Biochemist: How can an antibody grip a small, polar surface where acidic side chains sit among exposed backbone groups? The target is a helix-turn-helix protein from Burkholderiales: MVDNAGARQKIGKRLGQRIAEQRKALGWTQDQLAEQVGVDTETVSRFERGVAVPSVLTLDKLANVLNTSVSSLLSEASPSPSDQALRISAWLDRLPSEDGVFVVAQIKALCDHLHQQRGNAPLKSKAKGKSSPK

The starting Fv, numbered sequentially along each chain, is: VH: EVKLQQSGAELARPGTSVKLSCKASGYTFTYGPMQWIKQRPGQGLEWIGAVNLGTGYTRFSQKFKGKATLTADKSSSTAYMQLSSLSSEDSAVYFCARDPFPPRTRLAGQLVYWGQGTSVTVSA VL: DIVMTQSQKFMSTSIGDRVSITCKASQNIGNYLAWYQQKPGQSPKLLIYSASNRYTGVPDRFIGSESGTDFTLTISNMQSEDLADYFCQQISSSPRAFGAGTKLELK

In silico complex, binder last:
């Protein structure tokens, strides 16, 4: 069981890493982010290092300024299979059950194909291996 | 289009205060800072400070701490600079300026929009 | 605080010449450097952002470059409308200091 101090530090560290990543993708200094959000630069530094956690209002401003969402800032590193699975689940929720089963079967077939292609590439895949289908 | 309209020329006596305004019009101006720049006659540009129009948070060059007070009124999209304890060294043209919004532009911090300037003359 | 030095206050030039205006930062500021042009009686106008990128509408004869803490604004094929004051500004951190400026004059 994780105490409140440990959980807060873990969430703060992950959030700080996400803020820093988004800021760097925009090519901004911490001072420039602080200026856009309307806080001092040390406050941004503390957020990014996980020493402080932004308030809900400040987090909303950070998301807007960084051209992203609060949910994205709270997520772990993008392309994880679990994050992708959540997105796929949301798509499937809009489908009748019968169609969802079909889509899942197609996803499995694509994964199997790509796995087989990589597993066979060093052996005898020659130029006839398949890429991701359209 | 974004326009920054500054208040008119000021003539003031030493020891008094003046309050300058800078009204933004055009597209959304509620994020980011309004910056203030001083230019004495025949001289270069001097960065005074900035006020964030959303939060009111201010920043100053050390020289202007205690001299300038920066405020903002979000409802009117207007930034203000008050200069206190005026002396002849405060006689200058004062500009407001800012970077464009939105945040995606690499122009953050670059002063794209400038007011026309307000002349302040301090004489006995 | 970061100091921006423009060592030449005046530069004499002729129409058609290649002119280079320099600006030196007192510490590493990356590419967080802007160049402005100011003509008499006018507000400054942004020319170059991020040390080397021309702002919209700026003629391609204006070229920004950097080497370490040294920054250069070059005007190839100088035109009469380029006679103005030129200022660098660091935007890496507050205070967002300007250089003292360089005035281009005709010989």

Structural biologist: It has to replace the water around those groups with suitable partners. All structures and outcomes here are computed, not measured. Initially, heavy Arg59 and light Arg96 pair with target Asp31, and light Arg96 also with Glu35. Heavy CDR-H2 covers the target's Gly38 turn, while CDR-H3 reaches Trp28. Each trial is compared with the parent sequence, the best so far.

Biochemist: What comes of heavy P33T, P103T and R104A with light S92Y?

Structural biologist: The modelled interface deteriorates. Heavy Thr33 adds a hydrogen bond to target Glu35, but heavy 103 and 104 lose their packing on Trp28 and Asn67, and heavy Thr55 leaves Gly38. Those losses may outweigh the gains, though no single change can be blamed.

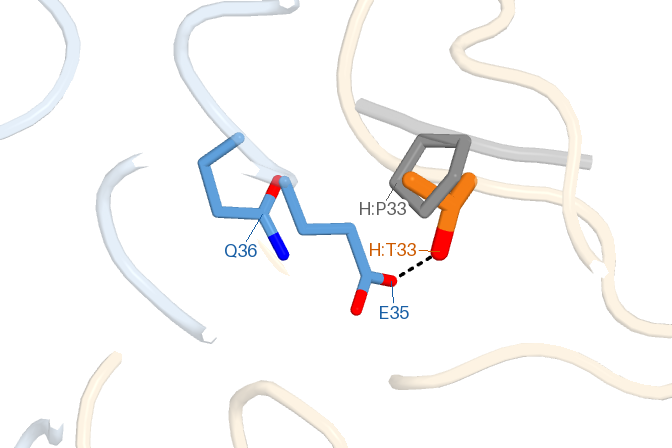
Heavy P33T near target Glu35 and Gln36, with the old side chain gray, the new orange and target residues blue. Dashes in these pictures mark polar contacts in a single prediction; the text goes by what most predictions agree on, which may be fewer bonds.

Biochemist: And heavy T55W, R59G, P103E and R104K?

Structural biologist: That variant is far less likely to bind, by the model. It has no reliable pose, so explanations are inferences. Glycine cannot replace heavy Arg59's salt bridge to target Asp31, and tryptophan may crowd the turn where heavy Thr55 bonds to Gly38's backbone.

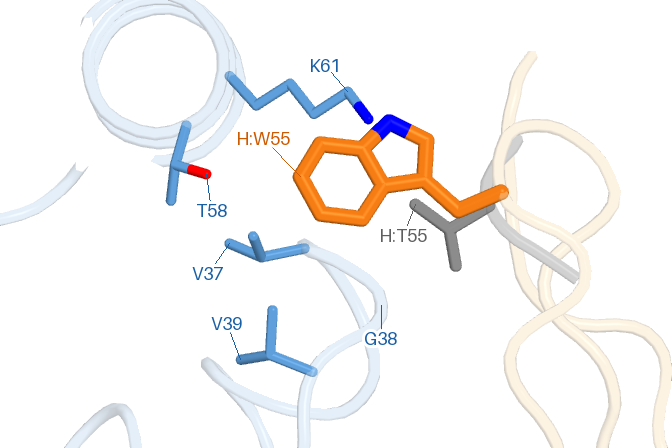
Heavy T55W overlaid on the parent pose, near target Val37, Gly38 and Lys61.

Biochemist: What about heavy Y57A, P103T and R104S with light R96W?

Structural biologist: They are predicted to weaken binding greatly, and the docking is uncertain. The set removes the heavy Tyr57 ring lying across target Gly38, Val39 and Asp40, and the light Arg96 charge serving Asp31 and Glu35. Either loss could matter.

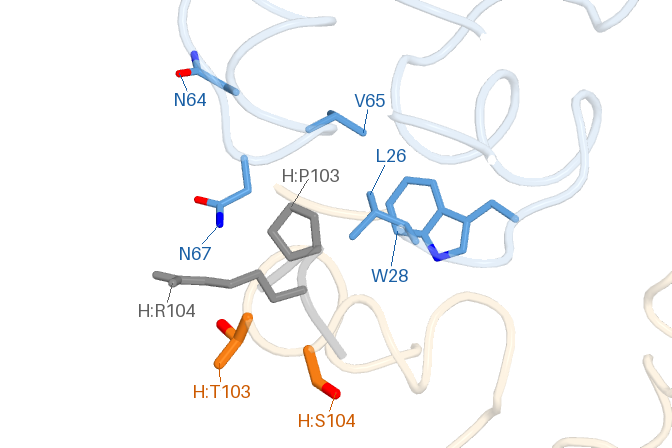
Heavy P103T and R104S overlaid on the parent pose, near target Trp28 and Asn67.

Biochemist: Suppose light S92Y is made alone?

Structural biologist: It is about level by the score, so the parent sequence stays. Tyrosine keeps serine's backbone hydrogen bond to target Thr29 and adds packing there, without evident benefit.

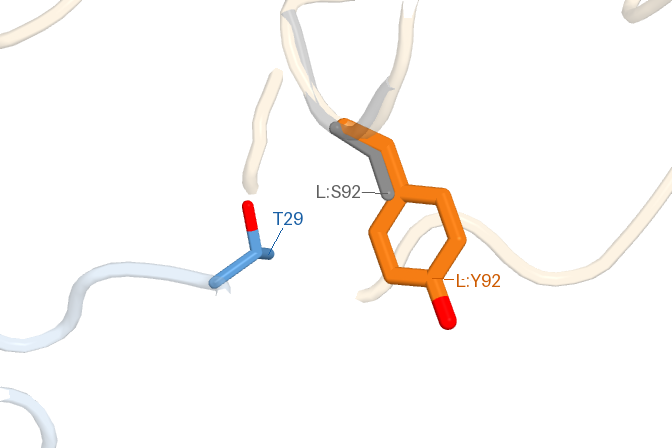
Light S92Y beside target Thr29, with the parent overlaid on the new pose.

Biochemist: How does heavy G109S fare?

Structural biologist: The modelled interface improves, and the change is kept. In CDR-H3, glycine only grazes target Glu35 and Gln36, whereas serine packs against Gln32 and hydrogen-bonds to Glu35. A small hydroxyl donor plausibly suits that carboxylate, even though heavy Arg104 loses touch with Asn67.

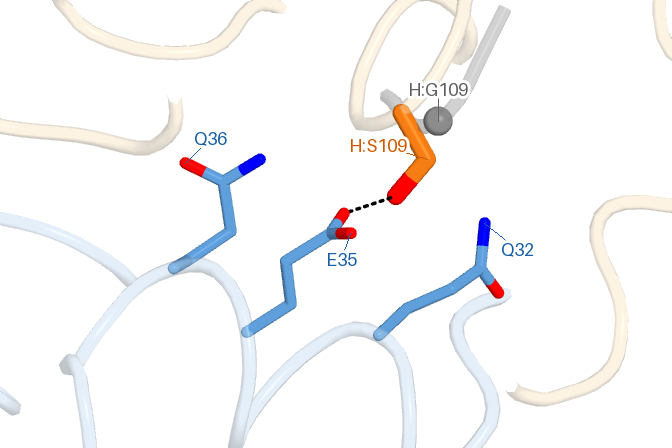
Heavy G109S among target Gln32, Glu35 and Gln36.

Biochemist: With Ser109 in place, what of heavy D99L and F101L with light S92M and S93Q?

Structural biologist: The result is inferior by the score. Heavy Leu99 merely packs on target Gln36, where aspartate made a hydrogen bond, and heavy 101 loses a marginal contact with Asn64. The light changes preserve their contacts with Thr29 and Asp31. The missing hydrogen bond is a plausible cause, but it is not isolated.

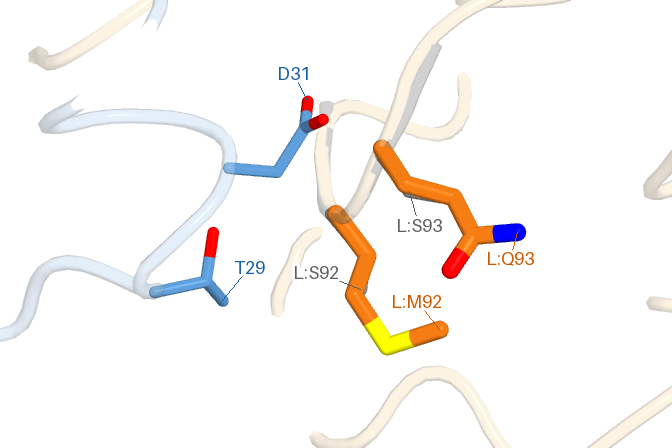
Light S92M and S93Q beside target Thr29 and Asp31.

Biochemist: What does heavy S109D do?

Structural biologist: It is predicted to weaken binding. Serine's hydrogen bond to target Glu35 gives way to a nearby negative charge, and heavy Gln35 also loses its bond to that glutamate. Repulsion is the likely explanation, so serine stays.

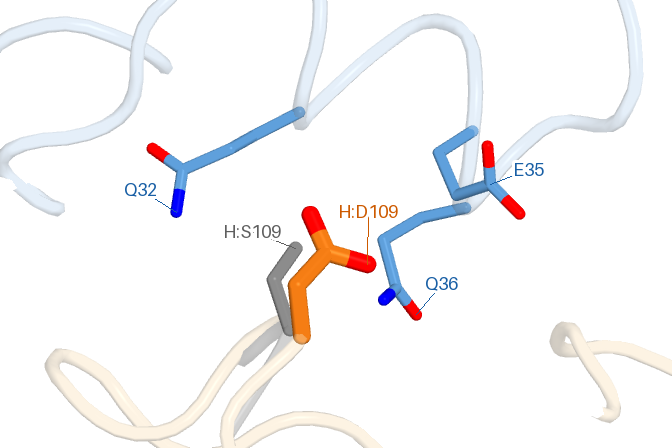
Heavy S109D near target Gln32, Glu35 and Gln36, with the parent overlaid on the new pose.

Biochemist: And heavy T55D, in CDR-H2?

Structural biologist: The modelled interface deteriorates. Aspartate gains a salt bridge to target Lys61 but gives up threonine's packing and hydrogen bond at Gly38. A close fit to the turn seems worth more than that charge pair.

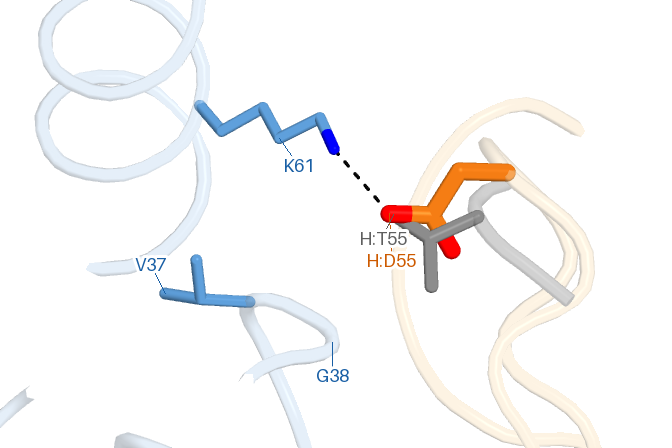
Heavy T55D near target Val37, Gly38 and Lys61.

Biochemist: What happens with light S92G?

Structural biologist: This variant is superior by the score and becomes the parent sequence. The backbone bond to target Thr29 persists, as it does with tyrosine and methionine, while light Ser93 stops packing on Asp31. The contacts do not explain the gain.

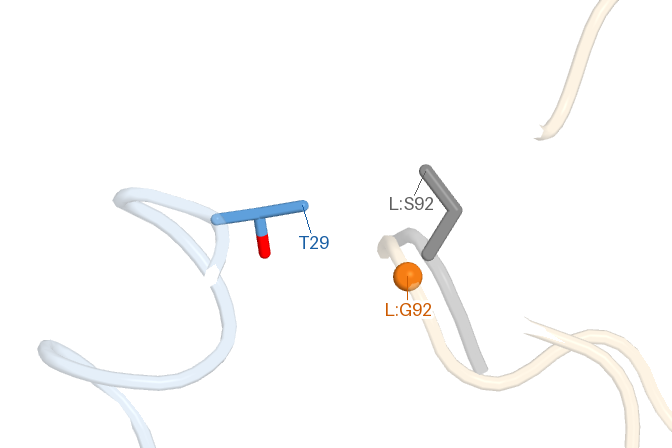
Light S92G beside target Thr29, with the parent overlaid on the new pose.

Biochemist: How about heavy P33G and T105W with light Y32F and S94F?

Structural biologist: Together they are predicted to weaken binding sharply, leaving no trustworthy pose. Glycine removes heavy Pro33's packing on target Glu35 and Gln36. Light Phe32 lacks the hydroxyl that probably bonds to Gly27's backbone. Large rings at heavy 105 and light 94 might also disturb backbone bonds to Trp28 and Asp31, respectively.

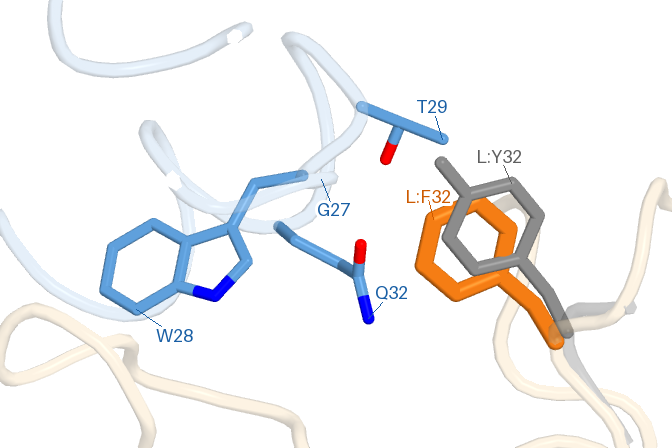
Light Y32F overlaid on the parent pose, near target Gly27, Thr29 and Gln32.

Biochemist: And heavy P33E by itself?

Structural biologist: It is much less likely to bind, by the model, with no dependable pose. Proline in CDR-H1 rests against target Glu35 and Gln36. Glutamate would presumably bring like charges together and could also alter the loop's shape.

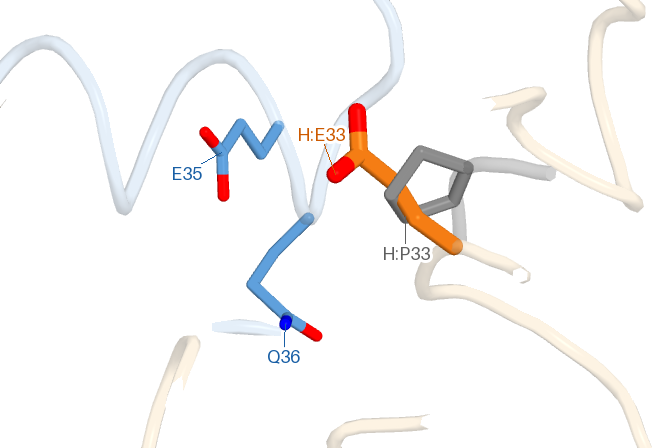
Heavy P33E near target Glu35 and Gln36.

Biochemist: What follows from heavy Y57F, R104Y, R106K and A108V?

Structural biologist: The modelled interface improves, and all are carried forward. Heavy Phe57 covers the same turn as tyrosine, suggesting the hydroxyl is dispensable. Heavy Val108 extends alanine's packing on target Trp28 to Gln32 and Gln36, and heavy Arg59 gains a salt bridge to Glu35. Heavy 104 and 106 have no persistent contact before or after. Better filling by valine is plausible, but the credit belongs to the set.

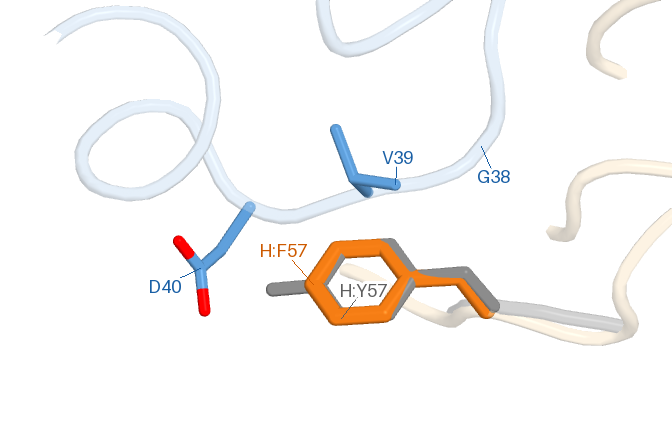
Heavy Y57F against target Gly38, Val39 and Asp40.

Biochemist: What about heavy T105P?

Structural biologist: Predicted binding is essentially unchanged, so threonine stays. Proline retains the backbone bond to target Trp28 but loses packing on Leu26 and Trp28. Heavy Arg59's bridge to Glu35 and light Tyr32's packing on Gly27 also go, apparently at little cost.

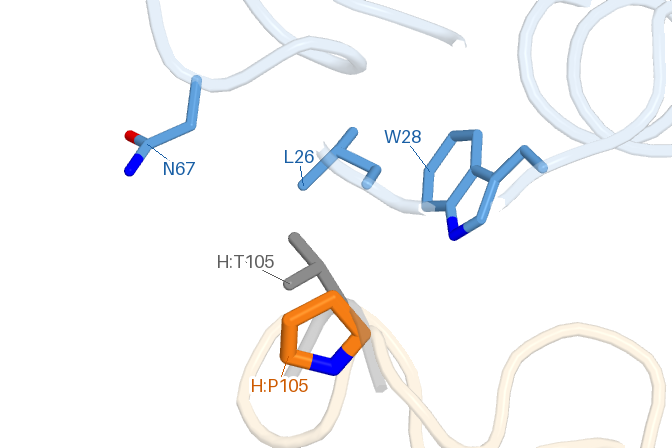
Heavy T105P near target Leu26, Trp28 and Asn67.

Biochemist: And heavy Y31E, P33E and V108L with light Y32W?

Structural biologist: The variant is far inferior by the score and cannot be placed reliably. Heavy P33E, strongly unfavorable alone, could account for that. We therefore learn little about replacing heavy Tyr31, which brushes target Asn64, or enlarging heavy Val108 by Trp28 and light Tyr32 by Gly27.

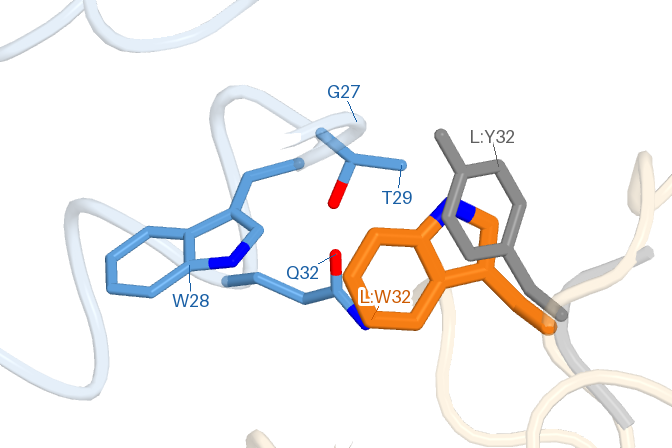
Light Y32W overlaid on the parent pose, near target Gly27, Trp28, Thr29 and Gln32.

Biochemist: Which design comes out best?

Structural biologist: The one with heavy Y57F, R104Y, R106K, A108V and G109S plus light S92G. It is far superior to the start by the score, with a confidently modelled interface: VH: EVKLQQSGAELARPGTSVKLSCKASGYTFTYGPMQWIKQRPGQGLEWIGAVNLGTGFTRFSQKFKGKATLTADKSSSTAYMQLSSLSSEDSAVYFCARDPFPPYTKLVSQLVYWGQGTSVTVSA VL: DIVMTQSQKFMSTSIGDRVSITCKASQNIGNYLAWYQQKPGQSPKLLIYSASNRYTGVPDRFIGSESGTDFTLTISNMQSEDLADYFCQQIGSSPRAFGAGTKLELK

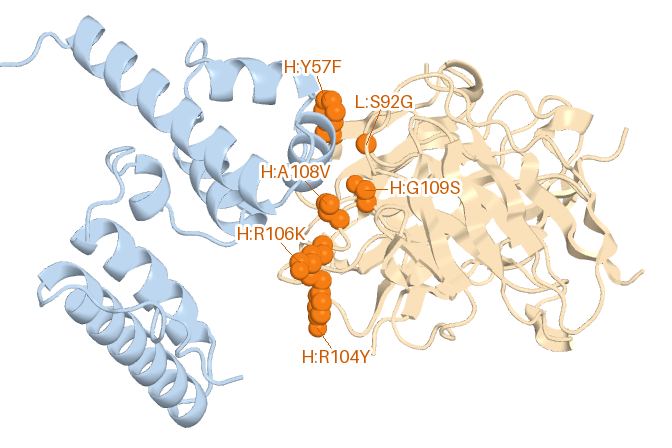
The final complex, target pale blue and binder pale orange, with changed side chains as orange spheres.

Biochemist: So what does this target want from a binder?

Structural biologist: The predictions favor arginines at heavy 59 and light 96 facing target Asp31 and Glu35, though neither is tested alone. At the Gly38 turn, they favor heavy Asn52 and Thr55 for backbone hydrogen bonds, with an aromatic ring at heavy 57. Compact heavy Pro33 and Val108 supply packing, heavy Asp99 bonds to Gln36, and light Tyr32 reaches Gly27's backbone. Glycine is preferred at light 92 and serine at heavy 109, although that serine's bond to Glu35 is not evident in the final model. They disfavor new acidic side chains at heavy 33 or 109, beside Glu35, and trading heavy Thr55's fit against the turn for a salt bridge.